Walking through a nanobody interface on ribosomal protein uL18

The target is the large ribosomal subunit protein uL18 from Lactobacillus delbrueckii subsp. bulgaricus, possibly one domain of it, and the binder is a nanobody of 122 residues.

Target sequence: MISKPDKNKLRLKRHRRVRGKISGTAERPRLSVFRSNTNIYAQLIDDVAGVTLASASTLDKSVSKDATKVEQAQAVGKAIAEAGKAKGITEVVFDRGGYIYHGRVKALADAARENGLEF
Starting binder sequence: QVQLQESGGGLVQAGGSLRLSCAASGSISRGLADGWYRQAPGKEREFVATIDNKGSTDYADSVKGRFTISRDNAKNTVYLQMNSLKPEDTAVYYCAVLVVDPEDPSLLIAYWGQGTQVTVSS

Here is the predicted structure of the unmutated complex.
């Protein structure tokens, strides 16, 4: 039984998840993608601890808004790979998030690989 | 803590319509983006639709022209209008909200609802 309520402490916030077969750990986090029409977002998630270890998105100042949507996704892929490496993460498990592996999702994943994430 | 409550699922005949709702509660700001996803028995979760905080929408090819995502910011609620339903649309439908982590603005959190069953009979 949970010992105490945890309104916003980091008792490893447990986000309600859609059940899937893809799960990340601190050593091999889940690279998760969320996509809207104008933005793409990436997270490295430790599902055991229930925390996000790193994030990157097209909202980051380092991502040029003058670039094409595919080029912006590539920048996010590079950014999430660099953020992961800064925390000692090289291996991930890729979670397409229910998206087809195509277009911006593929561009993000390819750039993450090119910049050092293994999956 | 954010809680998402889906409603509006049920049993409907092929060709029918349903409107799903997802109300967010708790001490959350508006999300960066909202989405609907679905999972049929024995299948992986599938993207259905998203709407961002500027109102721009995106849809899976399998639902374009039949489903419409919309958002009521005053009610902090996202909707999925599903028309011309097919048996292939049978699934548990989940809403998701992507927000900035209030404790670490460099991080994002994705919240997910519990899901609502949609069953389309032939």

No binding was measured here: the structures and the effects described are all output from a structure prediction model. Residues are numbered sequentially along each chain, so binder numbers will not match the usual antibody schemes.

The modelled site on uL18, a protein that binds 5S ribosomal RNA, combines greasy and charged surface. Target residues F34 and Y41 offer aromatic faces, the strand from T52 to S57 offers small side chains and exposed backbone, and the loop from S36 to N39 is polar. R35 and R96 are positively charged, while D95 is negative. In the starting design, binder residues A33 and L98 packed against F34, L108 lay along the T52 to S57 strand, and CDR2 covered the polar loop. Framework residues E44 and R45 formed salt bridges with R96 and D95. This design was the first baseline, and each variant below was compared with the best design so far.

The walk began with I109T. I109 sits in CDR3, where it made only slight contact with the target's Q43. One would expect the I109T variant, compared with the baseline, to bind the target about as tightly, so the baseline stayed as it was. In the model, T109 formed a hydrogen bond to T52, and A96 of the binder gained packing on F34. Against that, T50 lost its packing on F34 and L108 lost its packing on Q43. The small gains and losses may simply have offset each other.

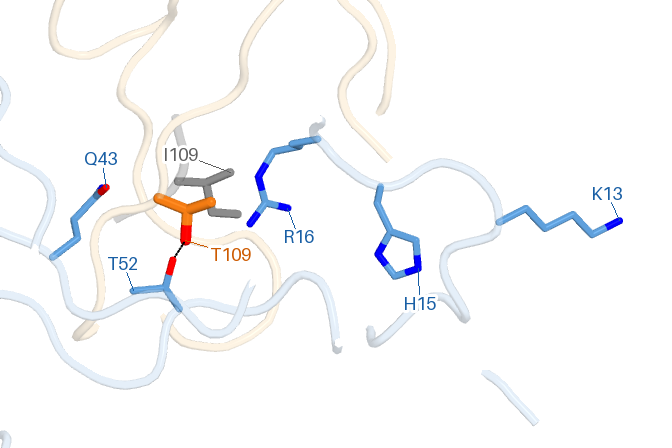
I109T in close-up, with the old side chain in gray, the new one in orange and target residues, including Q43 and T52, in blue. Throughout, dashed lines are the polar contacts of just the one model drawn; the discussion ignores those that don't recur across predictions.

The next variant was S56N. S56, in CDR2, made a hydrogen bond to N37 in the target's polar loop. Probably, S56N left the binder holding the target far less tightly, and it was not carried forward. The model gave no reliable placement for N56, so there are no new contacts to read. Asparagine is also polar but larger than serine, and the space beside N37 may not have suited the extra bulk.

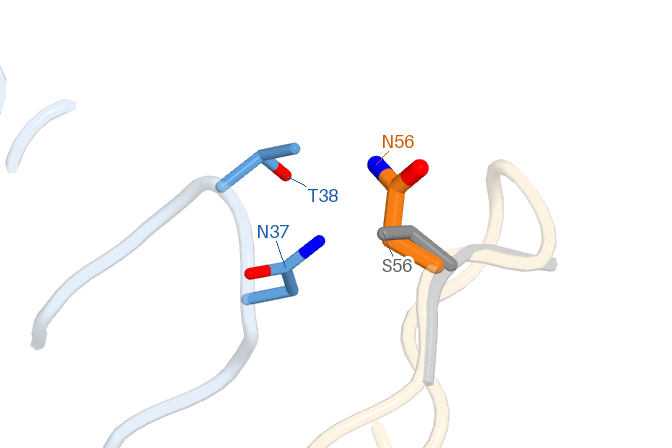
S56N in close-up, the variant laid onto the earlier design's pose, with target residues N37 and T38.

D52M changed another CDR2 residue. D52 made a hydrogen bond to the target's T38. Status of D52M: predicted affinity about level with the baseline, which therefore remained in place. The binder settled in a different pose, in which M52 had no lasting contact with the target. The contacts do not explain why the prediction held up after the hydrogen bond was lost.

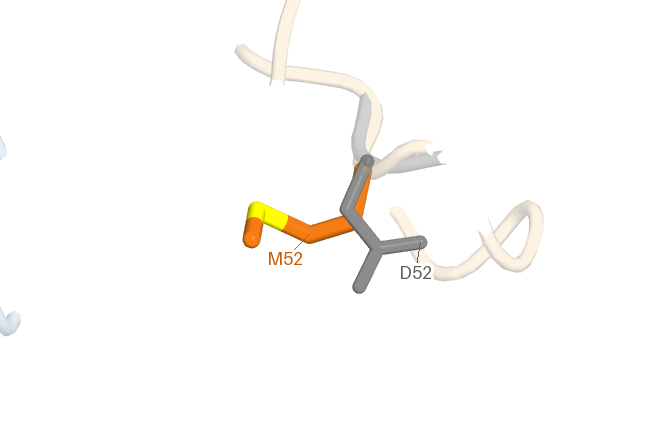
D52M in close-up, the old binder laid onto the new pose, with no target residue near enough to be drawn.

L108Y came next. L108, in CDR3, packed on Y41, Q43 and S55 of the target, while its backbone made hydrogen bonds to Q43, T52 and S55. With this change made to the binder, the computed outcome for binding was an improvement, and Y108 became part of the baseline. Y108 kept all of those contacts, and its side chain also packed on S57 and made a hydrogen bond to it. Tyrosine brings both an aromatic ring and a hydroxyl, which probably suits a strand that is part greasy and part polar. A few contacts elsewhere were lost, including W112 packing on V18.

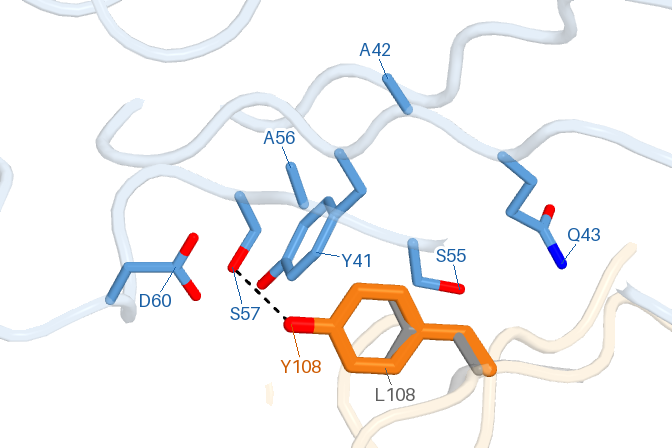
L108Y in close-up, with target residues Y41, Q43, S55 and S57 among those drawn.

The A110H variant altered CDR3 two residues further along. A110 made only slight contact with Q43. After A110H, the binder was predicted to hold on to the target more loosely than the baseline did, and A110 was kept. H110 packed on F34 and made a hydrogen bond to Q43, which looks like a gain on paper. The contacts therefore do not account for the result.

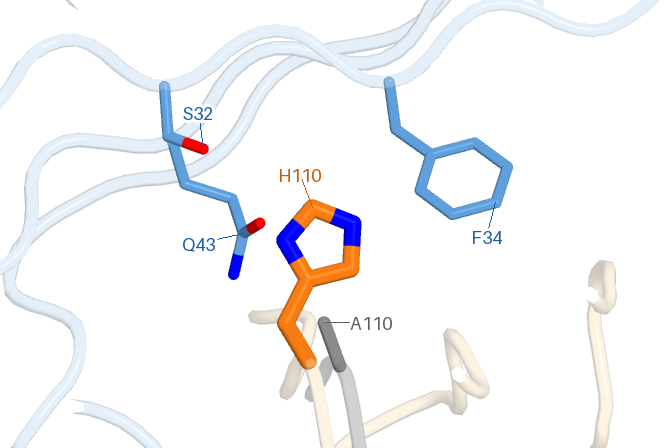
A110H in close-up, with target residues S32, F34 and Q43.

D52K was made in the baseline carrying Y108. There, D52 still made its hydrogen bond to T38. The D52K variant was predicted to bind the target far less avidly than the baseline, so D52 stayed. K52 could not be placed with any certainty. The change swaps a negative charge for a positive one near a target surface that already includes R35, and repulsion is a plausible cause.

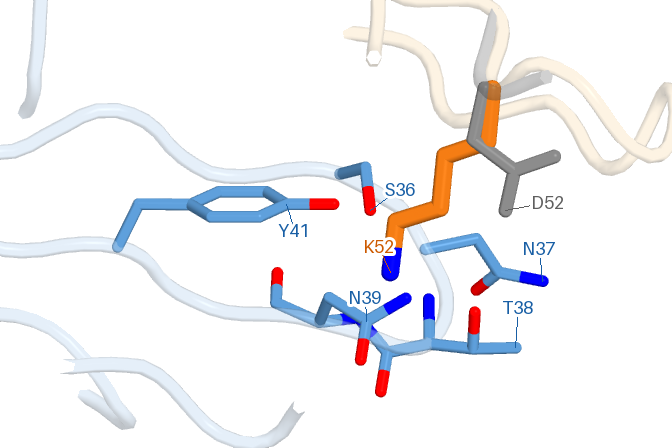
D52K in close-up, the variant laid onto the earlier design's pose, with target residues N37, T38 and Y41 among those drawn.

Two changes were then made together, D52Q/L107M. D52 had its hydrogen bond to T38, and L107, in CDR3, packed on T52 and A54 of the target strand. One would expect the D52Q/L107M variant, compared with the baseline, to bind the target much more weakly, and neither change was kept. Neither new side chain had a dependable position in the model. Because the two were made together, the drop cannot be assigned to either one.

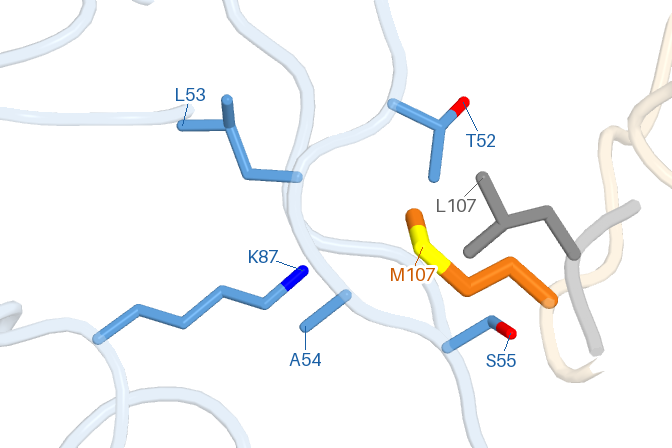
L107M from the D52Q/L107M variant in close-up, with target residues T52, L53, A54, S55 and K87.

G31L/D58L was also a pair. G31, in CDR1, had no lasting contact with the target. D58, in CDR2, made a salt bridge with R35 and packed on N37. Probably, G31L/D58L left the binder holding the target more tightly, and both changes joined the baseline. L31 still had no lasting contact, while L58 packed on R35, S36 and N37. Broader nonpolar packing may have made up for the lost salt bridge, though no variant separated the two changes.

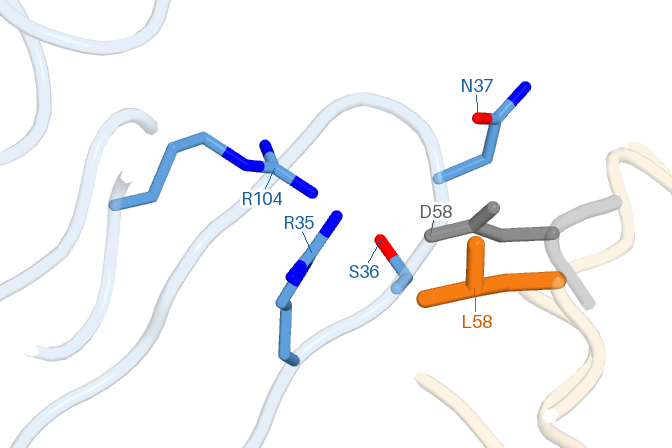
D58L from the G31L/D58L variant in close-up, with target residues R35, S36, N37 and R104.

A33K returned to CDR1. A33 packed on the aromatic ring of F34. Status of A33K: predicted affinity far below that of the baseline, which kept its alanine. The model found no trustworthy position for K33. Lysine is long and charged, and a place against F34 that held a small nonpolar side chain probably offers little to balance that charge.

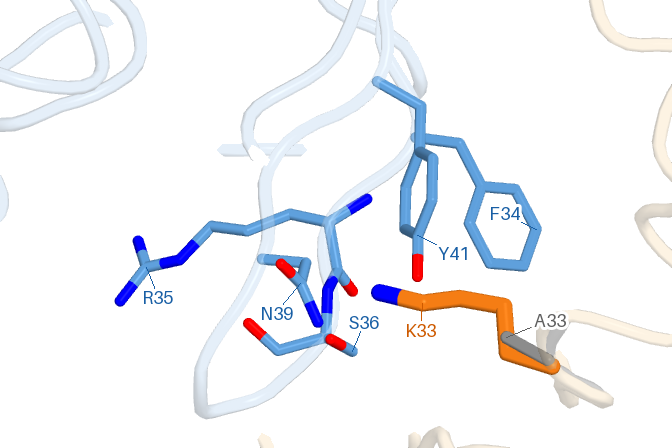
A33K in close-up, the variant laid onto the earlier design's pose, with target residues F34, R35 and Y41 among those drawn.

The next variant, L32I/L98I, changed one leucine in CDR1 and one in CDR3. L32 packed on Y41, and L98 packed on both F34 and Y41. With these two changes made to the binder, the computed outcome for binding was a steep decline, and both leucines stayed. Neither isoleucine was placed reliably. Isoleucine is as greasy as leucine but branches closer to the backbone, so shape is a likelier culprit than polarity. This variant alone does not show which position mattered.

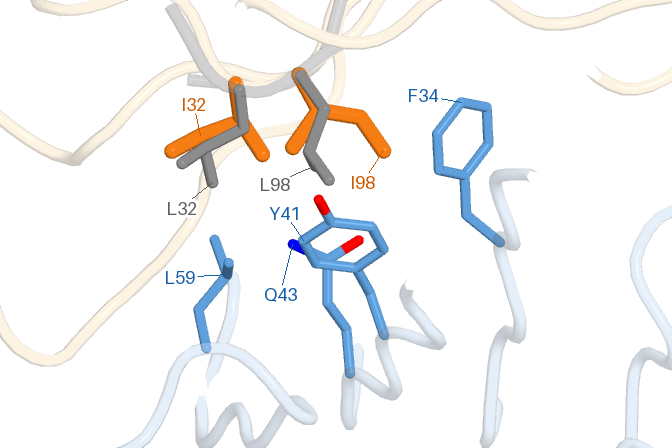
L32I/L98I in close-up, with target residues F34, Y41, Q43 and L59.

A33V tried a different side chain at position 33, where A33 packed on F34. After A33V, the binder was predicted to hold on to the target more tightly than the baseline did, and V33 was carried forward. V33 packed on both F34 and Y41. Elsewhere, A96 and A110 gained packing on F34 and D52 gained packing on S36, while T50 lost its packing on F34. Valine is nonpolar and only modestly larger than alanine, which probably let it cover more of the aromatic surface.

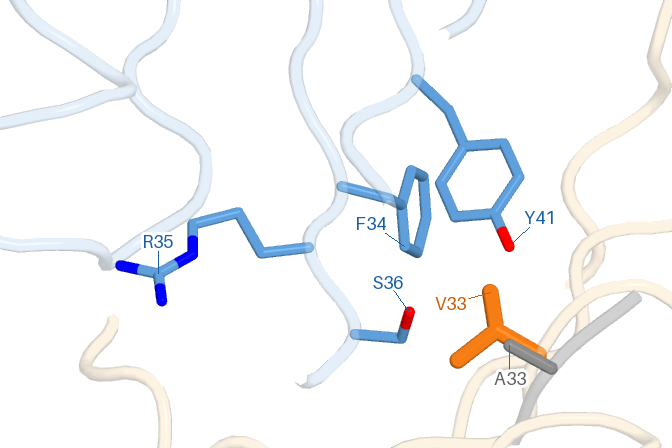
A33V in close-up, with target residues F34, R35, S36 and Y41.

L98S changed the CDR3 leucine that packed on F34 and Y41. The L98S variant was predicted to bind the target far less avidly than the baseline, so L98 remained. The binder moved to a different pose, and S98 had no lasting contact with the target. Serine is small and polar, so it probably could not replace the nonpolar packing that leucine gave against the two aromatic residues.

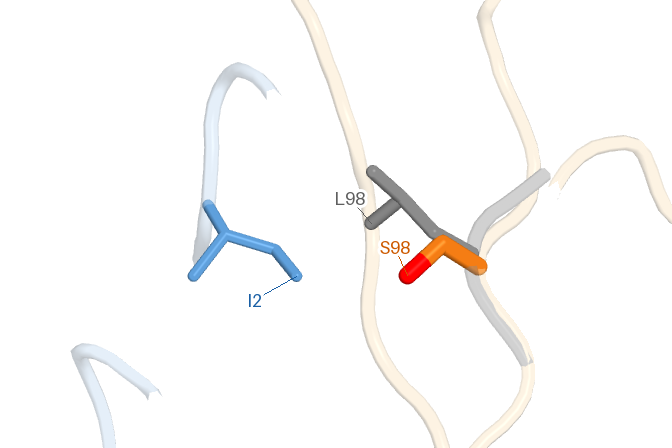
L98S in close-up, the old binder laid onto the new pose, with target residue I2.

In T57S/L98F, T57 of CDR2 made slight contact with N37, and L98 packed on F34 and Y41. One would expect the T57S/L98F variant, compared with the baseline, to bind the target much more weakly, and neither change was kept. The pose shifted, and neither S57 nor F98 of the binder had a lasting contact. Y37 also lost its packing on Y99, and L58 its packing on N37. Phenylalanine is nonpolar but bulkier than leucine, so size may be the problem, although the paired change leaves some doubt.

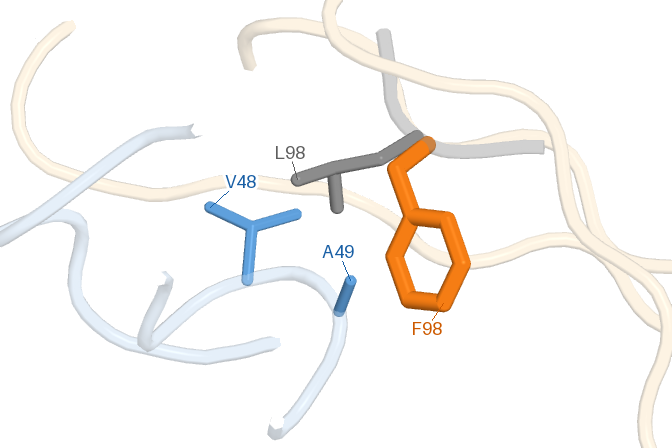
L98F from the T57S/L98F variant in close-up, the old binder laid onto the new pose, with target residues V48 and A49.

V99A/D104N changed two CDR3 residues, neither of which had a lasting contact with the target. Probably, V99A/D104N left the binder holding the target about as tightly, and the baseline was unchanged. A99 and N104 had no lasting contact either, which fits the lack of a clear effect.

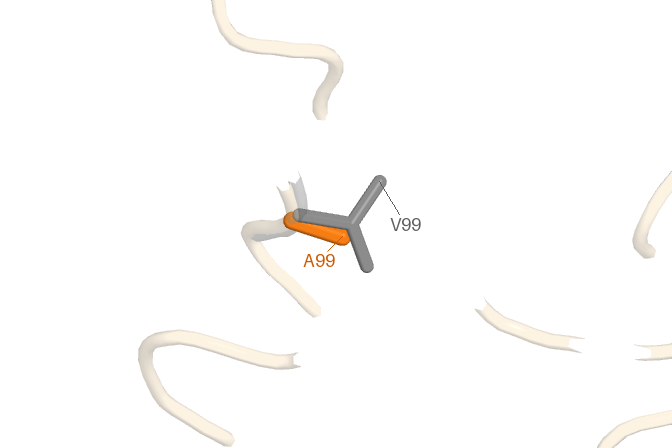
V99A from the V99A/D104N variant in close-up, with no target residue near enough to be drawn.

L107Y changed the CDR3 leucine that packed on T52 and A54. Status of L107Y: predicted affinity far below that of the baseline, so L107 was retained. The pose was different, and Y107 had no lasting contact with the target. Tyrosine is much larger than leucine, and the space beside these two small target residues probably could not take it.

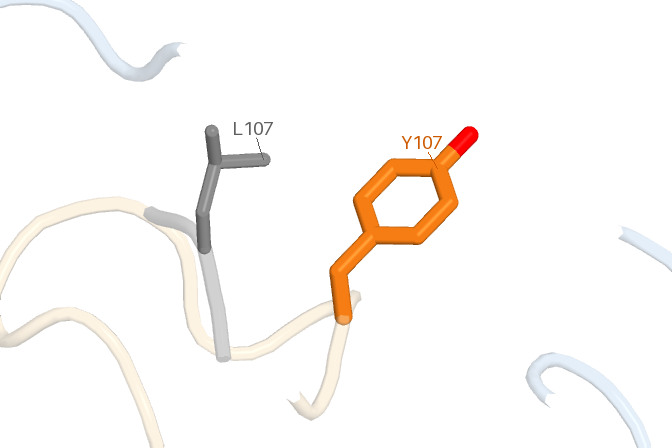
L107Y in close-up, the old binder laid onto the new pose, with no target residue near enough to be drawn.

L98I was then made as a single change, with L98 packing on F34 and Y41 as before. With this change made to the binder, the computed outcome for binding was a large decline, and leucine was kept. I98 still packed on F34 and Y41, and Y108 even gained a hydrogen bond to D60. However, the salt bridge between R45 and D95 was lost, as was the packing of A96 on F34. The different branching of isoleucine may have disturbed the surrounding fit, but the contacts explain the size of the drop only in part.

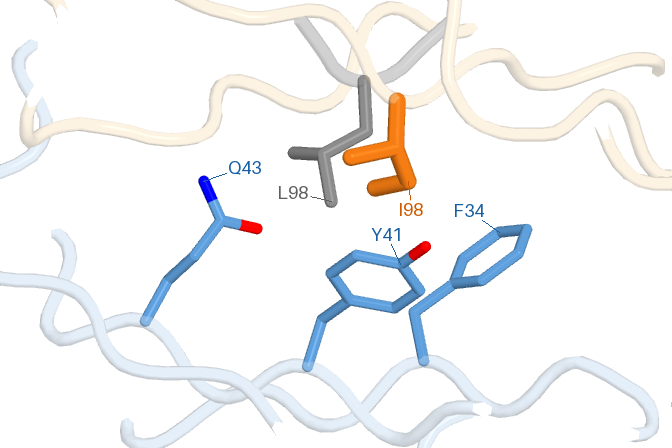
L98I in close-up, with target residues F34, Y41 and Q43.

L98Y placed an aromatic side chain with a hydroxyl where L98 packed on F34 and Y41. After L98Y, the binder was predicted to hold on to the target far more loosely than the baseline did, and L98 stayed. The model could not settle on a position for Y98. Its greater size is a plausible reason, in keeping with the other substitutions here.

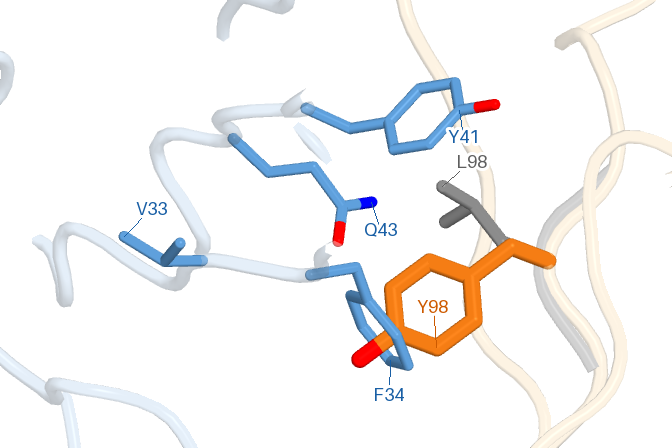
L98Y in close-up, the variant laid onto the earlier design's pose, with target residues V33, F34, Y41 and Q43.

The overall best design was therefore the one carrying G31L, A33V, D58L and L108Y, and it was predicted to bind far better than the starting design.

Final binder sequence: QVQLQESGGGLVQAGGSLRLSCAASGSISRLLVDGWYRQAPGKEREFVATIDNKGSTLYADSVKGRFTISRDNAKNTVYLQMNSLKPEDTAVYYCAVLVVDPEDPSLYIAYWGQGTQVTVSS

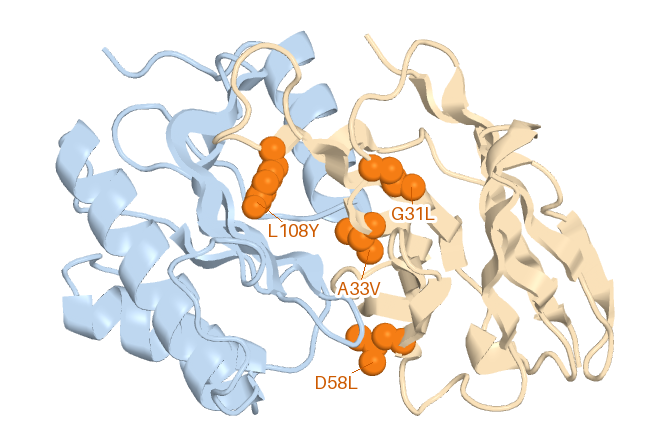
The whole final complex, with the target in pale blue, the binder in pale orange and the side chains that differ from the start as orange spheres.

For this target, the predictions favor a compact nonpolar core against F34 and Y41. Position 98 is the strictest: leucine was favored, while serine, isoleucine and tyrosine each brought a large predicted loss on their own, and phenylalanine did so alongside T57S. Position 33 favors a modest nonpolar side chain, with valine ahead of alanine and lysine strongly disfavored. Position 107, beside T52 and A54, favors leucine over tyrosine; methionine was tried only together with D52Q, so its own effect is unknown.

Along the target strand, position 108 favors tyrosine, which can pack and also make a hydrogen bond to S57. Next to R35 and the polar loop, leucine at 58 looks favorable, though it was tested only with G31L. Serine at 56 is favored over the larger asparagine. Position 52 tolerated methionine in the starting design, but lysine was strongly disfavored, so added positive charge is best avoided there. Position 110 favors alanine over histidine, and position 109 accepted threonine without a clear change.

The framework contacts were never tested by substitution, but E44 with R96, R45 with D95, and Y37 and F47 around G98 and Y99 appear in both the starting and final models, so keeping them is the cautious choice. Overall, the predictions favor filling the aromatic patch with well-fitted nonpolar side chains, placing a tyrosine along the strand, and avoiding both bulk in the tight spots and new positive charge near R35.